# Reading a minibinder interface on tryptophan 2,3-dioxygenase

The starting design is a 70-residue minibinder with four helices, modelled against a largely helical stretch of tryptophan 2,3-dioxygenase from Acyrthosiphon pisum.

Target sequence: MSCINGKDRVNDQQNNRRCKQNVIAANGYADYLQLDKLLDSQTMLSKQNGRVSYDEHLFIVTHQAYELWFKQILFEMDIVCKLLSANLWNNEHEMFNILKRLGRISSIIKVSLYKYR

Starting design: QEPRLSSRRAERLVKRVTSEDISDESLEKLLSEKFGGVDEDAARKLIKKLSKKDSEIKIVLVILIAEMKN

Predicted complex (target, then binder):
Amino acid sequence: MSCINGKDRVNDQQNNRRCKQNVIAANGYADYLQLDKLLDSQTMLSKQNGRVSYDEHLFIVTHQAYELWFKQILFEMDIVCKLLSANLWNNEHEMFNILKRLGRISSIIKVSLYKYR
Amino acid sequence: QEPRLSSRRAERLVKRVTSEDISDESLEKLLSEKFGGVDEDAARKLIKKLSKKDSEIKIVLVILIAEMKN
Repeated sequence: MSCINGKDRVNDQQNNRRCKQNVIAANGYADYLQLDKLLDSQTMLSKQNGRVSYDEHLFIVTHQAYELWFKQILFEMDIVCKLLSANLWNNEHEMFNILKRLGRISSIIKVSLYKYR
Repeated sequence: QEPRLSSRRAERLVKRVTSEDISDESLEKLLSEKFGGVDEDAARKLIKKLSKKDSEIKIVLVILIAEMKN
């Protein structure tokens, strides 16, 4: 099914990359998370001879998960950095926000980055 | 094949968090030095709450402070 207004634009090339209408609910949760793209991104090189690819798939999935979790850590660190720079953390709300995000960072490290070998 | 993170920052973060420690007193001093004008009572409250949760969280804070430019 072509996207809206495909007639006015260069065919689907530019419209299919993003939905300019912001109709998240219309396409469901899987489209919002781009699960087709995410779950189709494990491209194994092991199709060539001599390399059975079972472990390669695990390697790819494991590292993709680590990269996503690390990206979240950096996102939270940026927020904490901004909160600390504002010098408003004698405000109980902001102090709670700082504590929550630091705890979240620690939890992510323990779950995702700590036990990988 | 070698397990790896794509960023040296992630590797440094994990290594420091799992191997370093800092006293509450030293962390309070670091906060006061970095953020002049910080309420000392608020800084102590934050550090005390961090220490109750996990000592590793204190190292996350140290790293954040070190990466901040004025």

Binder helix 1 lies on target F70, L74, I109 and L113. Helices 2 and 3 gather around target W89, with helix 3 continuing along M95 and L99, while helix 4 covers M77, V80, L102 and I105. Binder K45 and D54 form salt bridges with target E92 and K110, respectively.

All structures and outcomes here come from computation, not measurement. Each variant makes replacements in the current lead, the best binder so far, and is compared with it.

## 1. L61E

Problem: Binder L61, in helix 4, only grazes target L84. Does L61E strengthen the predicted hold on the target?

Solution: No, predicted binding gets much weaker, and no reliable pose emerges. A negative charge is probably costly beside this nonpolar surface.

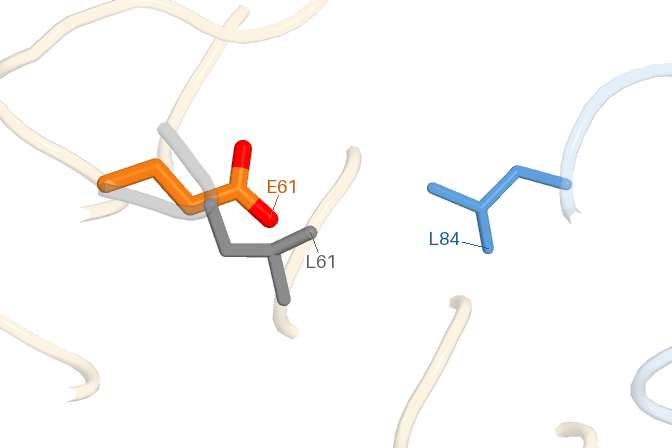
L61E near target L84, with the old side chain gray, the new one orange and target residues blue. These views use one predicted model apiece and draw its polar contacts as dashes; some don't hold up in repeat predictions, and the text doesn't count them.

## 2. K49R

Problem: Binder K49, in helix 3, rests on target L99. What happens to predicted binding with K49R?

Solution: It probably deteriorates, and the pose becomes uncertain. The charge is unchanged, so arginine's broader tip may fit less well, though no contacts confirm this.

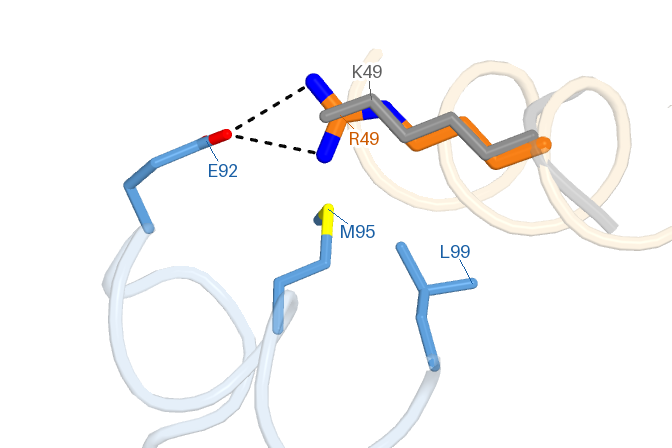
K49R near target E92, M95 and L99.

## 3. E56M

Problem: Binder E56, in helix 4, brushes target S106 and K110. Say what E56M does to the modelled interaction.

Solution: It tightens the predicted interaction, and this variant becomes the current lead. M56 packs against target I109 and K110. Elsewhere, binder T18 gains target R117 while binder V14 loses target L113. An uncharged side chain may settle against this helix more easily than glutamate.

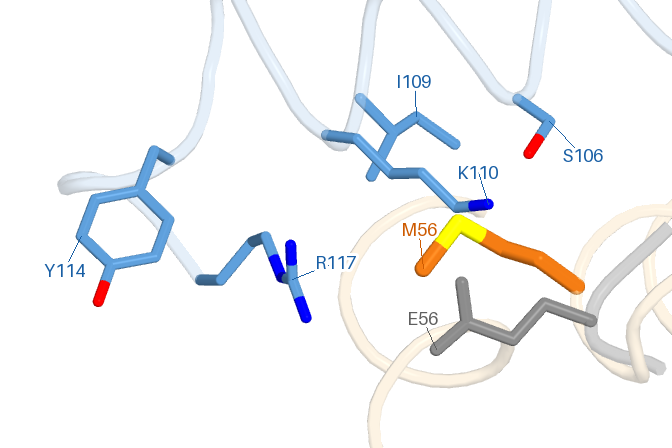
E56M near target S106, I109 and K110.

## 4. L13F

Problem: Binder L13, in helix 1, now touches target M77. If we swap in L13F, does the binder hold on any differently?

Solution: Yes, it is predicted to hold on better, and L13F is carried forward. The ring reaches target I73, M77 and I105, probably filling a nonpolar space more completely. Binder K15 and T18 also gain target Y116, although some packing is lost elsewhere.

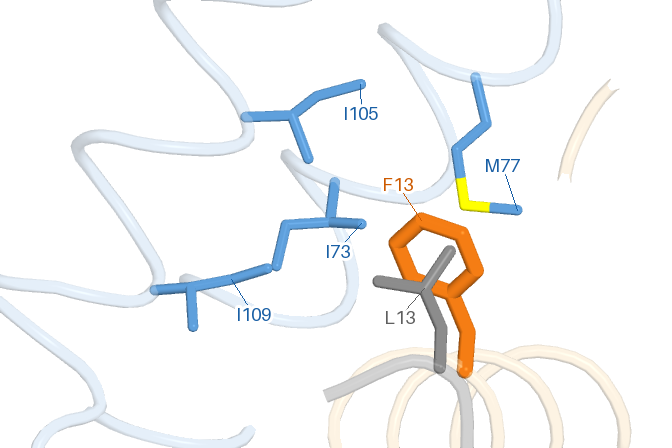
L13F among target I73, M77, I105 and I109.

## 5. F13L and M68E

Problem: Binder F13 contacts target I73, M77 and I105, while binder M68, just past helix 4, covers target C81, L84 and S85. Do F13L and M68E strengthen the predicted hold?

Solution: No, predicted binding gets much weaker, with no dependable pose. Restoring leucine undoes the previous gain, but this variant differs from variant 3 only by M68E. That points to the charge near target L84 as a likely further cost.

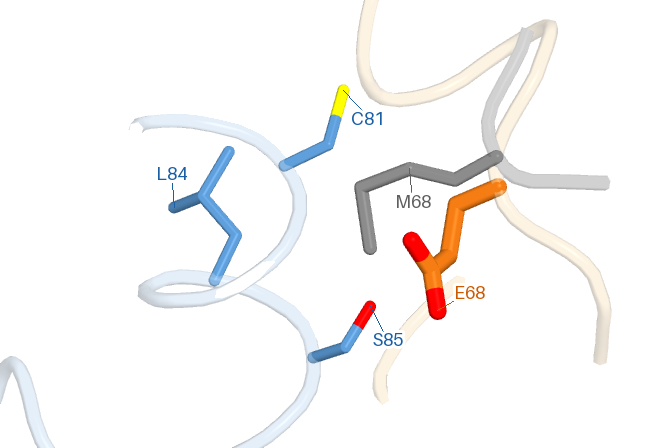
M68E near target C81, L84 and S85, with the designs superimposed.

## 6. D39S and E67V

Problem: Binder D39, in a loop, hydrogen-bonds to target N90. Binder E67, in helix 4, skims target M77. What happens to predicted binding with D39S and E67V?

Solution: It probably deteriorates sharply, and the binder cannot be placed with confidence. Serine may miss the hydrogen bond, or valine may unsettle the helix; their effects cannot be separated.

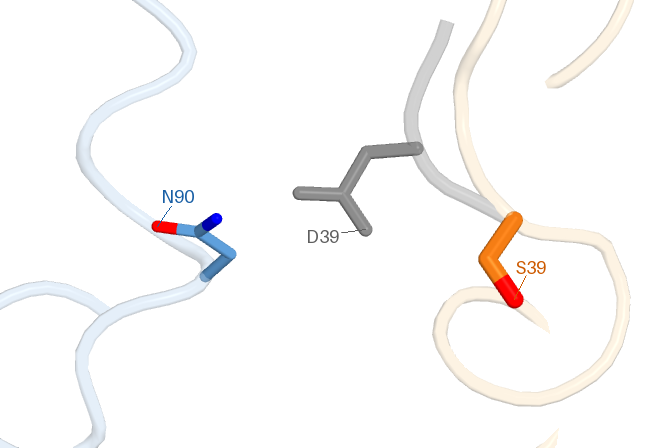
D39S near target N90, with the designs superimposed.

## 7. V14I

Problem: Binder V14, in helix 1, nestles among target F70, I109, L113 and Y116. Say what V14I does to the modelled interaction.

Solution: It greatly loosens the predicted interaction. I14 trades target L113 for I73. Binder K15 and T18 lose their packing on target Y116, and binder D39 loses its hydrogen bond to target N90. The extra carbon may overfill a snug site and nudge the helix away.

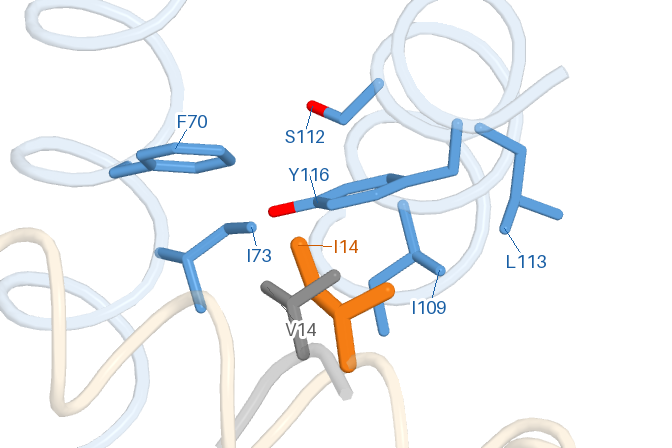
V14I among target F70, I73, I109, L113 and Y116.

## 8. E11L and V38T

Problem: Binder E11, in helix 1, lies against target F70 and Y116. Binder V38, in helix 2, touches target N87. If we swap in E11L and V38T, does the hold change?

Solution: Yes, the binder is predicted to lose much of its hold, and its pose shifts. L11 has no consistent partner, T38 meets target L113, and binder V14 leaves target F70 and Y116. Either replacement could be responsible.

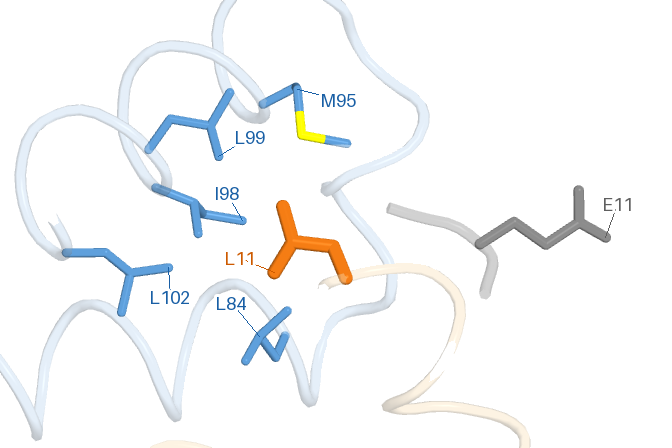
E11L with target L84, M95, L99 and L102, with the designs superimposed.

## 9. L61A and L64I

Problem: In helix 4, binder L61 now touches target L102, and binder L64 spans target M77, V80 and C81. Do L61A and L64I strengthen the predicted hold?

Solution: Yes, predicted binding strengthens, and both enter the current lead. A61 keeps target L102, while I64 keeps only M77. Binder I65 gains target L84 and binder M68 loses target C81. Reduced bulk may help the helix settle, but the contacts offer no clear explanation, and neither replacement earns credit alone.

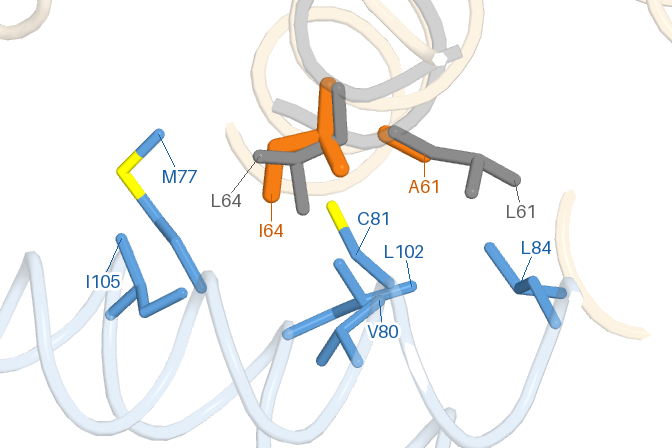
L61A and L64I near target M77, V80, C81, L84 and L102.

## 10. R9K

Problem: Binder R9, in helix 1, leans on target L74. What happens to predicted binding with R9K?

Solution: It probably stays level, so the current lead keeps R9. K9 makes no lasting contact, suggesting that this packing contributes little.

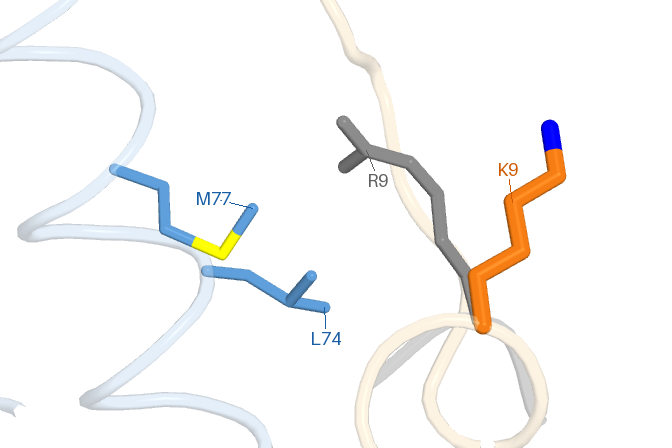
R9K near target L74 and M77.

## 11. M56Q

Problem: Binder M56 lies along target S106, I109 and K110. Say what M56Q does to the modelled interaction.

Solution: Nothing notable; the predicted interaction holds, and M56 stays. Q56 loses target I109 but keeps K110 and hydrogen-bonds to S106, including its backbone. Polar contacts apparently compensate for the lost packing.

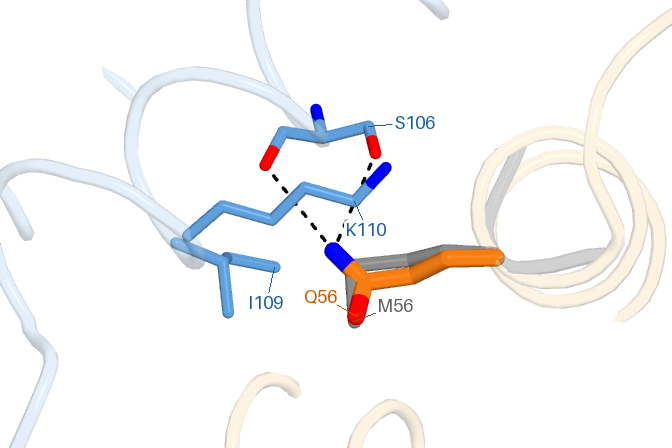
M56Q near target S106, I109 and K110.

## 12. V60W

Problem: Binder V60, in helix 4, sits against target I105. If we swap in V60W, does the hold change?

Solution: Yes, the predicted hold is much poorer, and no trustworthy pose is found. Tryptophan is probably too large for the space valine occupies.

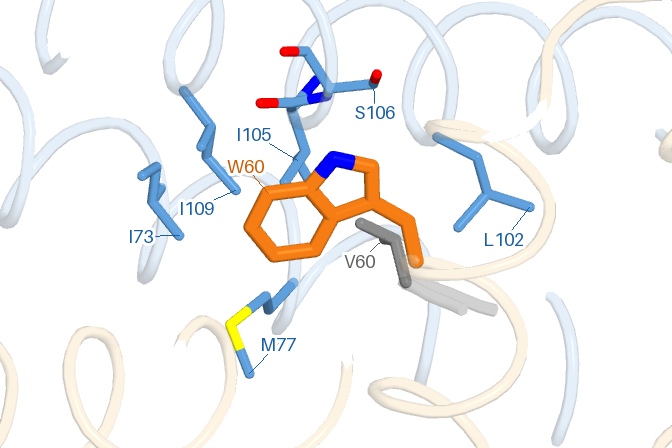
V60W among target I73, M77, L102 and I105, with the designs superimposed.

## 13. V17I and I65L

Problem: Binder V17, in helix 1, contacts target I109. Binder I65, in helix 4, contacts target L84. Do V17I and I65L strengthen the predicted hold?

Solution: No, predicted binding gets weaker. I17 keeps target I109, but L65 only brushes L84. Binder F13 exchanges target I73 and I105 for L74. Despite some new packing by helix 4, that rearrangement may be costly; which replacement causes it is unclear.

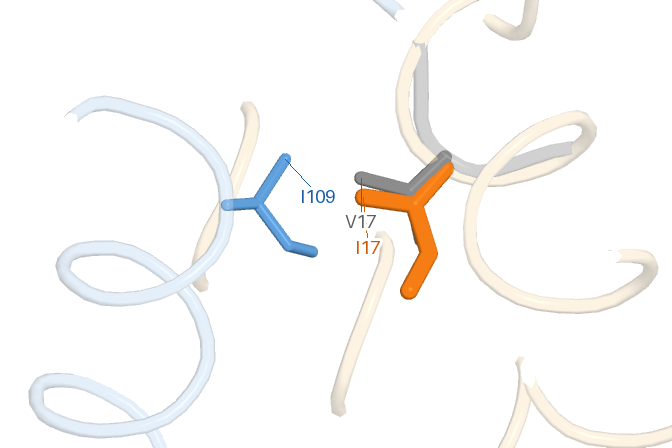
V17I beside target I109.

## 14. E11V

Problem: Binder E11 rests on target F70 and Y116 and, in the current lead, hydrogen-bonds to Y116. What happens to predicted binding with E11V?

Solution: It probably deteriorates severely. The binder adopts another pose, with V11 against target W89. Valine cannot make the hydrogen bond, which may help orient helix 1.

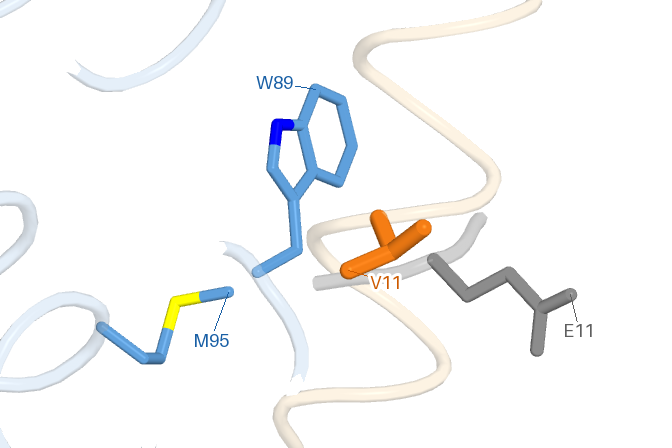
E11V with target W89 and M95, with the designs superimposed.

## 15. S6T and D54T

Problem: Binder S6, in helix 1, grazes target L74. Binder D54, in the loop before helix 4, forms a salt bridge with target K110. Say what S6T and D54T do to the modelled interaction.

Solution: They greatly loosen the predicted interaction. The pose changes, and neither threonine finds a stable partner. Losing the salt bridge is a plausible cause, though S6T may contribute.

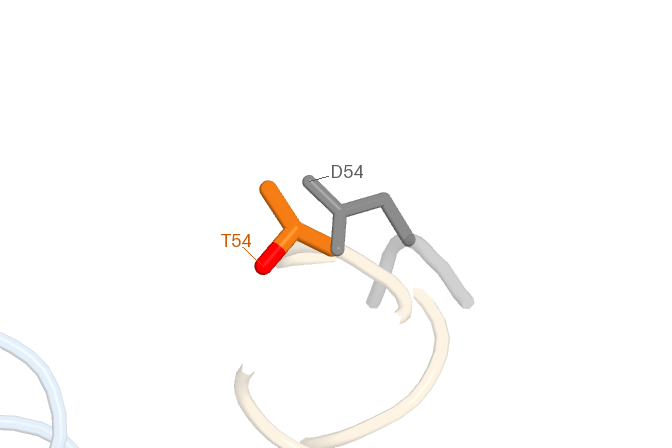
D54T, with the designs superimposed and no target residue close enough to draw.

## 16. E11I

Problem: Binder E11 packs against target F70 and Y116 and hydrogen-bonds to the latter. If we swap in E11I, does the hold change?

Solution: Yes, the binder is predicted to hold on far less well. It changes pose, placing I11 on target W89. Every variant with a nonpolar residue here moves the binder, suggesting that glutamate's polar tip helps set its position.

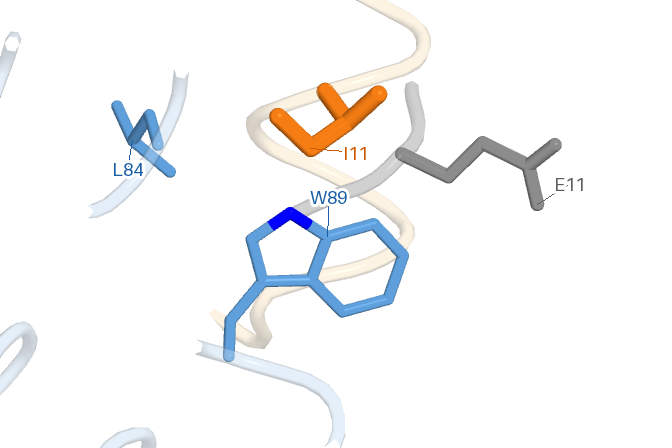
E11I with target L84 and W89, with the designs superimposed.

## What this target wants

The best design is variant 9, carrying L13F, E56M, L61A and L64I. Its modelled interface is confident, and its predicted binding is far better than the starting design's.

Final design: QEPRLSSRRAERFVKRVTSEDISDESLEKLLSEKFGGVDEDAARKLIKKLSKKDSMIKIVAVIIIAEMKN

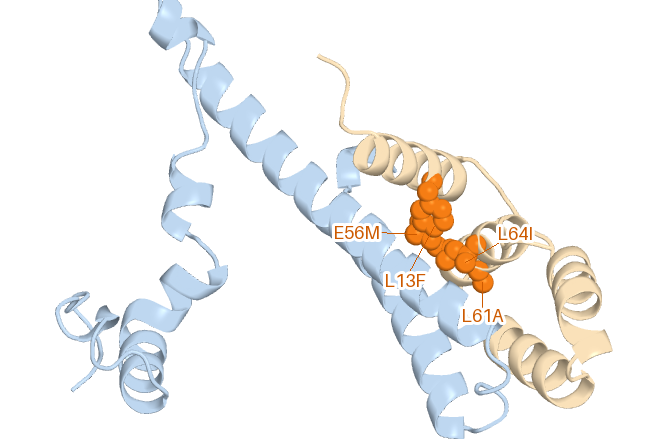
The final complex, with the target pale blue, the binder pale orange and side chains that differ from the start as orange spheres.

The predictions favor a closely fitted nonpolar core. On the binder, that means aromatic F13 against target I73, M77 and I105, small V14 between target F70 and Y116, and small V60 on target I105. Binder A61 and I64 are favored as a pair, with nonpolar I65 and M68 covering target L84. Binder F35 and L46 pack around target W89 in the model, although neither is tested.

Around that core, the predictions favor E11 for its hydrogen bond to target Y116, lysine over arginine at binder position 49, and uncharged methionine or glutamine at 56. Binder D39 and D54, paired with target N90 and K110, seem worth keeping, though each is replaced only alongside another residue. Position 9 accepts arginine or lysine.

The predictions argue against extra bulk at binder positions 14 and 60, negative charge at 61 and 68, and nonpolar side chains at 11.